# Side-chain replacements in a nanobody against a CENP-V/GFA domain

The target is a CENP-V/GFA domain-containing protein.

Target sequence: MRESHQGSCLCGAVRFRTSGALRGVVYCHCSQCRKQSGHFYAATNVADTDIVIEGTESITWYEASGFARRGFCKTCGSLLFWKAMDQDHISVMAGSFDKPTALEGECHIFVGDKGDYYSIDDGLPQFEKSTPAIPVAE

Starting nanobody, numbered sequentially along the chain: QVQLVESGGGLVQAGGSLRLSCAASGSTLSIYNIGWYRQAPGKQRDFLAVILTDGRTNYADSVKGRFTISRDNAKNTAYLQMNSLKVEDTAVYYCAAKDTKTFLTKYWGQGTQVTVSS

All structures and outcomes described here are computational predictions, and none has been measured.

## 1. Candidate K101S/L104N

The binder bearing K101S/L104N is predicted to engage the target far less tightly than the reference, here the starting design. In the reference's CDR3, Lys101 makes a backbone hydrogen bond to target Trp61, and Leu104 rests against target Asp48, Ile51, Ile53 and Ile90. The candidate has no reliable pose. Polar asparagine probably suits these isoleucines poorly, although the two replacements cannot be separated.

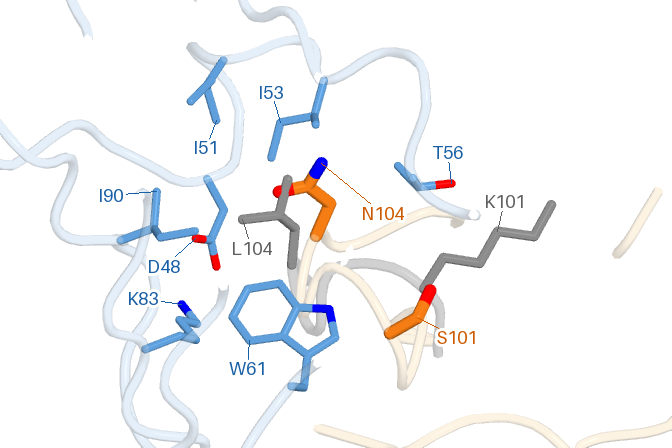
K101S/L104N near target Asp48, Ile51, Ile53, Trp61 and Ile90, with old side chains in gray, new ones in orange and target residues in blue. Dashes in these pictures mark polar contacts in a single prediction; the text counts only contacts that most of the models share.

## 2. Candidate L104I

Following L104I, predicted binding is greatly reduced, and the model cannot place the binder with confidence. Isoleucine matches leucine in size and hydrophobicity but branches nearer the backbone. The target's isoleucine patch therefore appears to select for shape as well as nonpolar character.

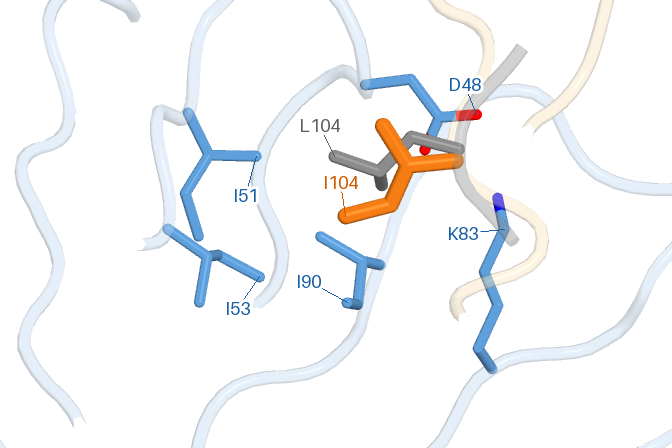
L104I beside target Asp48, Ile51, Ile53 and Ile90.

## 3. Candidate F103W

In the modelled complex, the F103W variant is predicted to bind more favorably than the reference and takes its place. Phe103, in CDR3, lies against target Trp61, Arg69, Lys83 and Met85. Tryptophan gives up Trp61, keeps the others and reaches Phe67, Ala68 and Ala84, suggesting that its larger ring covers this surface better. Binder Lys101 also gains a backbone hydrogen bond to Arg69.

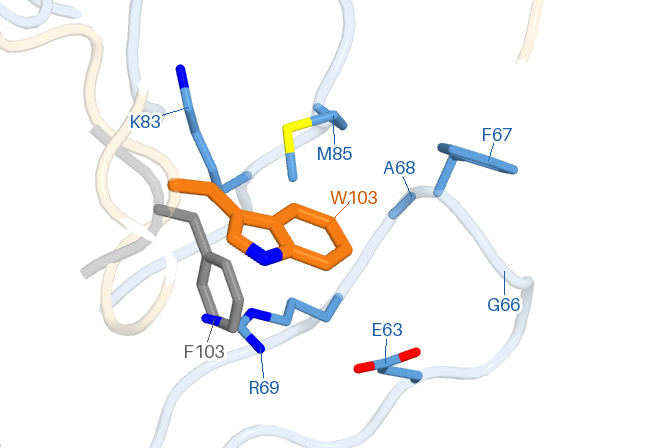
F103W among target Phe67, Ala68, Arg69, Lys83 and Met85.

## 4. Candidate L104V

The binder bearing L104V is expected to engage the target less tightly than the reference. Leu104 now touches target Asp48, Ile51 and Ile90, whereas valine retains only Asp48, apparently being too short to reach the isoleucines. The contacts do not explain why valine costs less than isoleucine did.

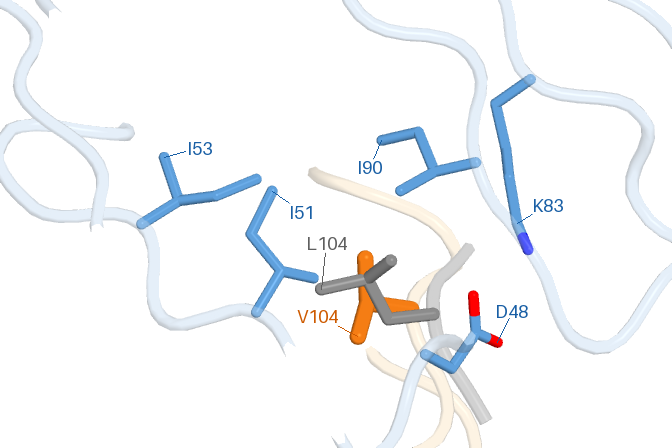
L104V facing target Asp48, Ile51 and Ile90.

## 5. Candidate T105D

Following T105D, computed binding is reduced. Thr105, in CDR3, lies against target Asp48 and hydrogen-bonds to it through both backbone and side chain. Aspartate keeps only the backbone bond and brings two negative charges together. This repulsion and the lost contacts probably outweigh a new salt bridge between binder Arg45 and target Asp88.

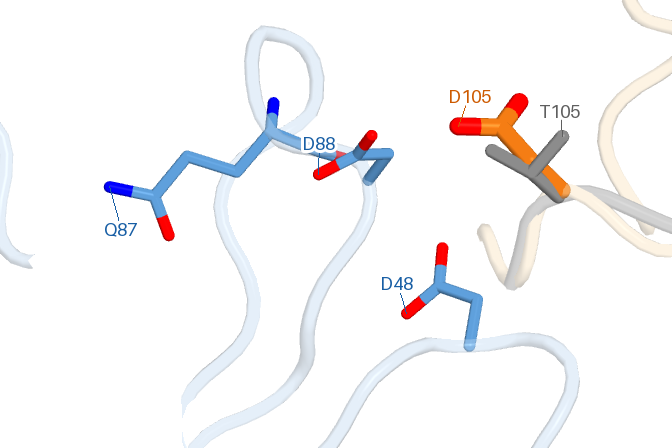
T105D near target Asp48, Gln87 and Asp88.

## 6. Candidate L52F/L104S

In simulations, the L52F/L104S variant is predicted to bind much less favorably than the reference and finds no dependable pose. Leu52, in CDR2, ordinarily contacts target Phe67 and Met85, where a larger ring might crowd the interface. Small, polar serine is unlikely to replace Leu104 against the target's isoleucines. Either change could be responsible.

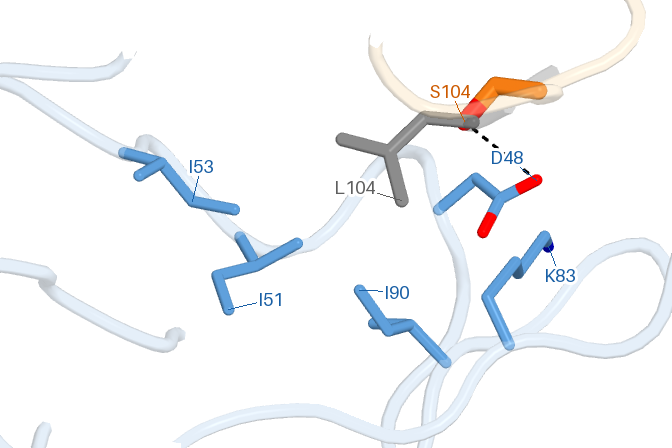
The L104S replacement beside target Asp48, Ile51 and Ile90.

## 7. Candidate W103V/T105L

The binder bearing W103V/T105L is predicted to hold the target far less tightly than the reference, and its placement is uncertain. Valine offers little of the surface that Trp103 spreads across target Phe67 to Arg69 and Lys83 to Met85. Leucine lacks the hydroxyl that Thr105 presents to target Asp48. Both losses plausibly contribute.

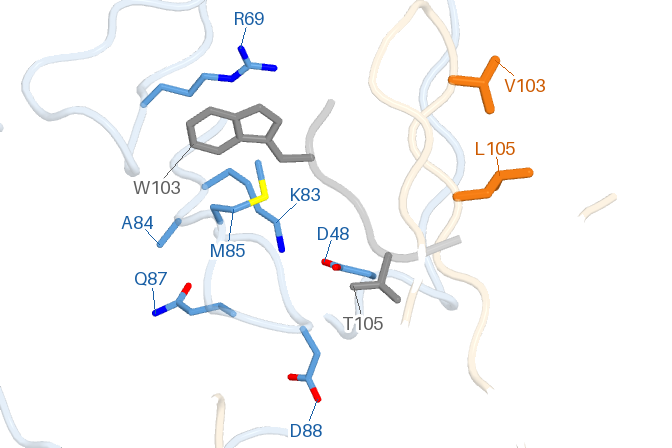
W103V/T105L laid onto the earlier design's pose, near target Asp48, Arg69, Lys83 and Met85.

## 8. Candidate L52V/N58K

Following L52V/N58K, predicted binding is enhanced, and this candidate becomes the reference. Both replacements lie in CDR2. Val52 only grazes target Phe67 and Met85, which leucine contacted more fully. Lys58 preserves asparagine's contact with Phe67 and adds a salt bridge to target Asp86, while binder Lys98 no longer sits near the like charge of target Lys83. The bridge is a plausible source of the gain, but neither replacement is tested alone.

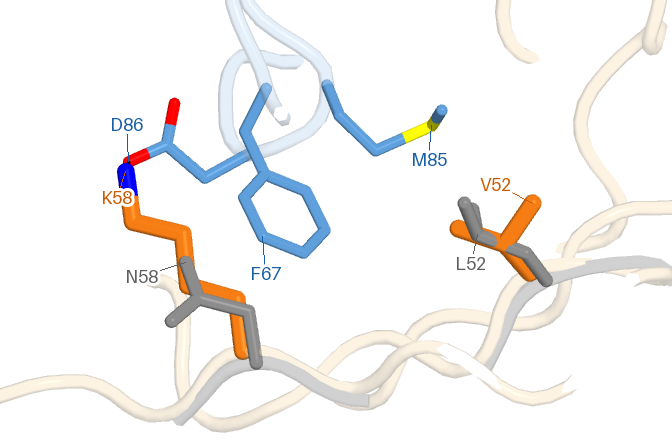
L52V/N58K beside target Phe67, Met85 and Asp86.

## 9. Candidate K58L/L104F

In the modelled complex, the K58L/L104F variant is expected to bind far less favorably than the reference. Leu58 still meets target Phe67 but cannot pair with Asp86. Phe104 keeps leucine's partners and adds target Ile53 and Lys83, so wider contact does not guarantee a better result. The missing salt bridge, an awkward fit of the ring, or both may explain the decline.

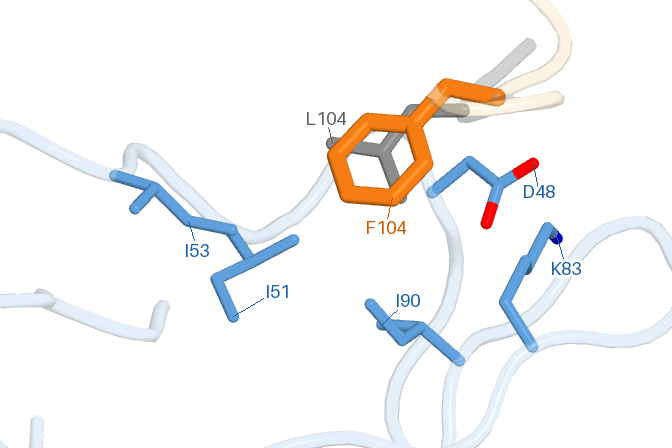
The L104F replacement among target Asp48, Ile51, Ile53, Lys83 and Ile90.

## 10. Candidate W103Y

The binder bearing W103Y is expected to engage the target much less tightly than the reference. Tyrosine retains tryptophan's partners except target Ala84 and adds hydrogen bonds to Glu63 and Arg69. Elsewhere, binder Tyr37 loses its bond to the backbone of target Asp86, and binder Lys98 again approaches target Lys83. The site may value a broad ring over polar bonds, though the contacts hardly account for so large a loss.

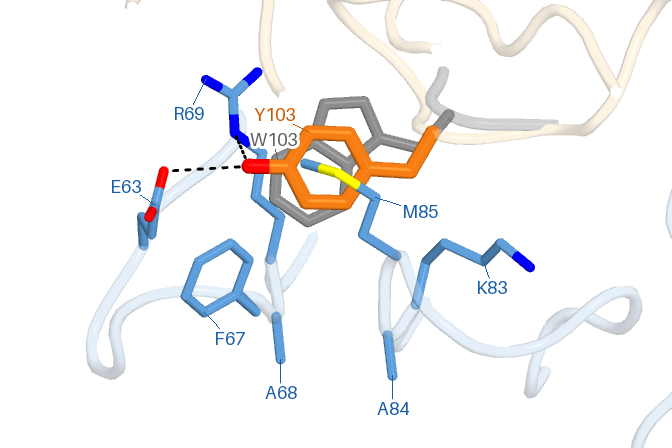
W103Y among target Glu63, Phe67, Arg69, Lys83 and Met85.

## 11. Candidate T102Y

Following T102Y, modelled binding is sharply reduced, and no trustworthy pose emerges. Binder Thr102, in CDR3, rests against the target's helical residue Thr56. A bulky ring may not fit here without displacing the loop that carries Trp103 and Leu104.

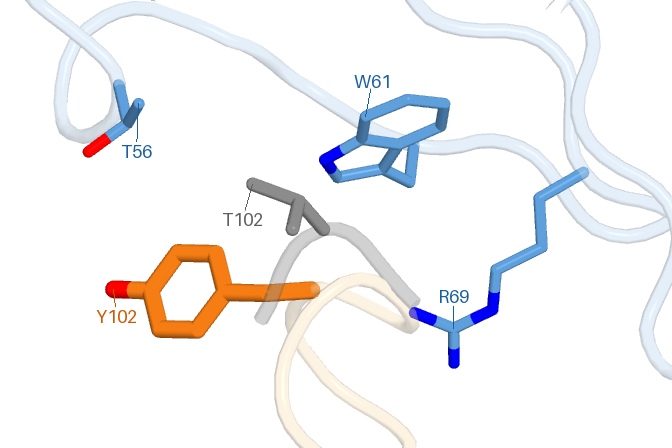
T102Y near target Thr56, Trp61 and Arg69.

## 12. Candidate T57I/T105D

In simulations, the T57I/T105D variant is predicted to bind far less favorably than the reference. Position 57, in CDR2, only brushes target Phe67 with either side chain. Asp105 has no lasting contact with the target, forfeiting all of threonine's interactions with Asp48. This agrees with the earlier sign of charge repulsion, but the steeper decline could also reflect T57I or the changed reference.

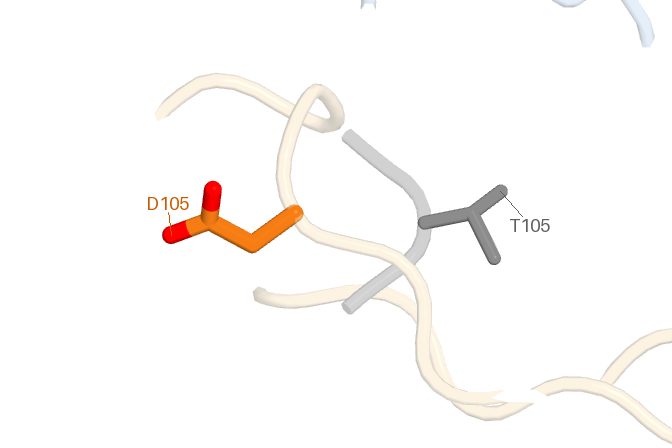
The T105D replacement with the old binder laid onto the new pose, where no target residue is close enough to be drawn.

## 13. Candidate V52Y/R56Q

The binder bearing V52Y/R56Q is predicted to engage the target far less tightly than the reference. Despite its size, Tyr52 merely skims target Met85 and loses valine's light contact with Phe67. Neutral Gln56, in CDR2, gives up arginine's salt bridge to target Glu63. Binder Lys58 switches from Asp86 to Glu63, which suggests that one positive side chain cannot serve both acidic sites.

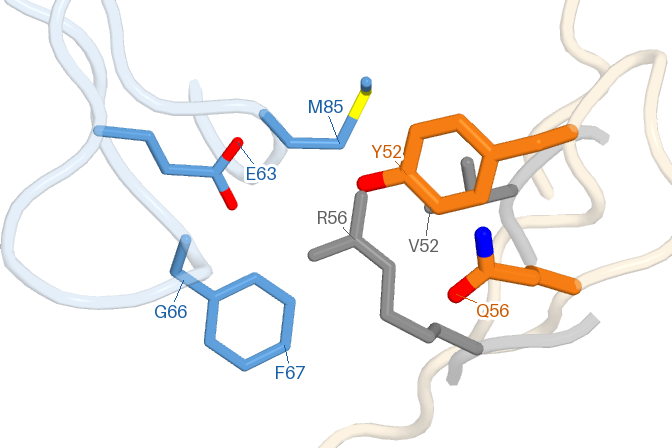
V52Y/R56Q near target Glu63, Phe67 and Met85.

## 14. Candidate V50I/K98R

Following V50I/K98R, computed binding is reduced. Position 50, in CDR2, contacts target Met85 either way. In CDR3, Arg98 keeps lysine's contact with Met85 and its hydrogen bonds to the Met85 and Gln87 backbone, and adds one to the Ala84 backbone. It also puts positive charge near target Lys83, while binder Asn33 loses Met85. These changes may outweigh the added bond, although V50I could share the cost.

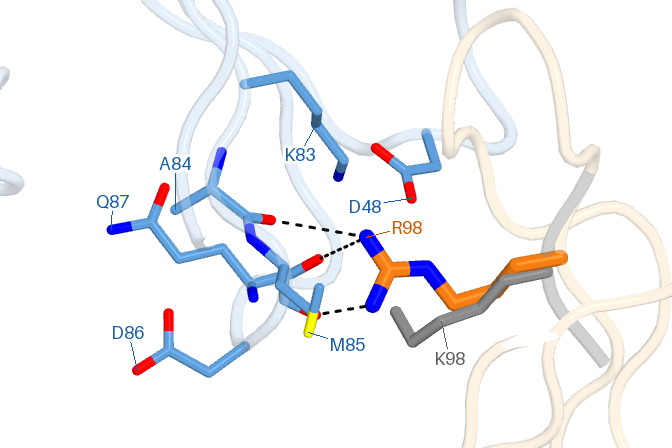
The K98R replacement beside target Lys83, Ala84, Met85 and Gln87.

## 15. Candidate N33R/T105N

In simulations, the N33R/T105N variant is expected to bind much less favorably than the reference and has no well-defined pose. Asn33, in CDR1, lies against target Met85, where long, charged arginine may fit badly. Asn105 is polar but may not reproduce threonine's geometry at target Asp48. Their separate effects are unknown.

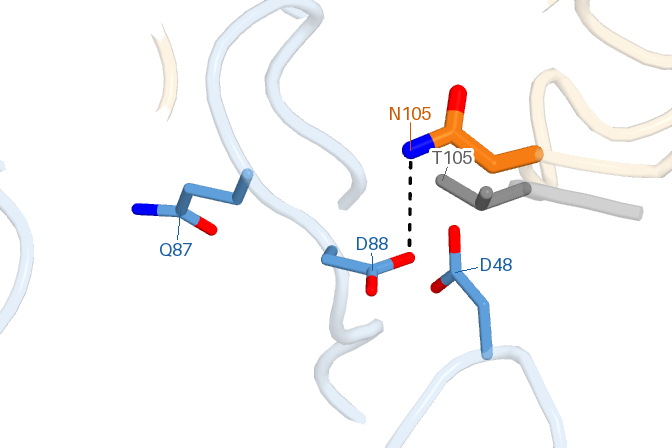
The T105N replacement near target Asp48, Gln87 and Asp88.

## 16. Candidate K98I/K101R

The binder bearing K98I/K101R is predicted to engage the target more tightly than the reference and is carried forward. Ile98 gives up lysine's hydrogen bonds and only lightly meets target Met85, while Arg101 preserves the backbone bonds to target Trp61 and Arg69. Binder framework residue Tyr37 exchanges its bond to the Asp86 backbone for bonds to the Gln87 and Asp88 backbone, and settles against Asp88. This rearrangement, or the removal of charge from the vicinity of target Lys83, may help, but neither replacement can be credited alone.

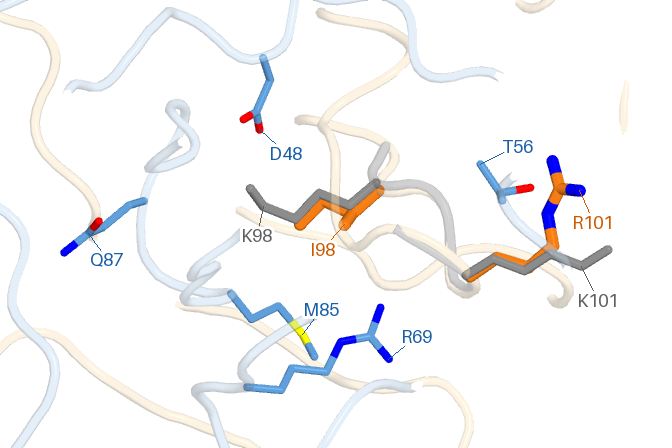
K98I/K101R near target Arg69, Met85 and Gln87.

## The resulting design and what the target favors

The best design overall carries L52V/N58K/K98I/K101R/F103W. It is predicted to bind far better than the starting nanobody, with a confidently modelled interface.

Final sequence: QVQLVESGGGLVQAGGSLRLSCAASGSTLSIYNIGWYRQAPGKQRDFLAVIVTDGRTKYADSVKGRFTISRDNAKNTAYLQMNSLKVEDTAVYYCAAIDTRTWLTKYWGQGTQVTVSS

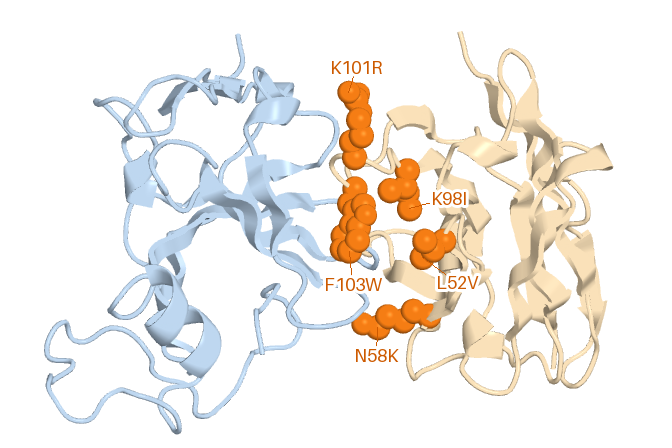
The whole final complex, with the target in pale blue, the binder in pale orange and side chains that differ from the start as orange spheres.

The predictions favor an interface centered on CDR3. Binder position 103 prefers tryptophan, spread over target Phe67, Ala68, Arg69, Lys83 and Met85. Position 104 prefers leucine against Ile51 and Ile90, and even isoleucine or valine is unfavorable. Threonine suits position 105, where it bonds to Asp48, and position 102, where tyrosine is poorly tolerated.

Around this center, the models favor positive side chains at binder positions 56 and 58, paired with target Glu63 and Asp86, and compact nonpolar residues at 50 and 52 beside Met85. Framework residues Tyr37, Phe47 and Trp108 support the target loop from Asp86 to Asp88. Isoleucine at 98 and arginine at 101 are favored as a pair.

The predictions argue against negative charge beside target Asp48 and against smaller side chains at binder positions 103 and 104. More tentatively, since the evidence comes from paired replacements, they discourage aromatic bulk at 52, added positive charge near target Lys83 and the loss of either CDR2 salt bridge.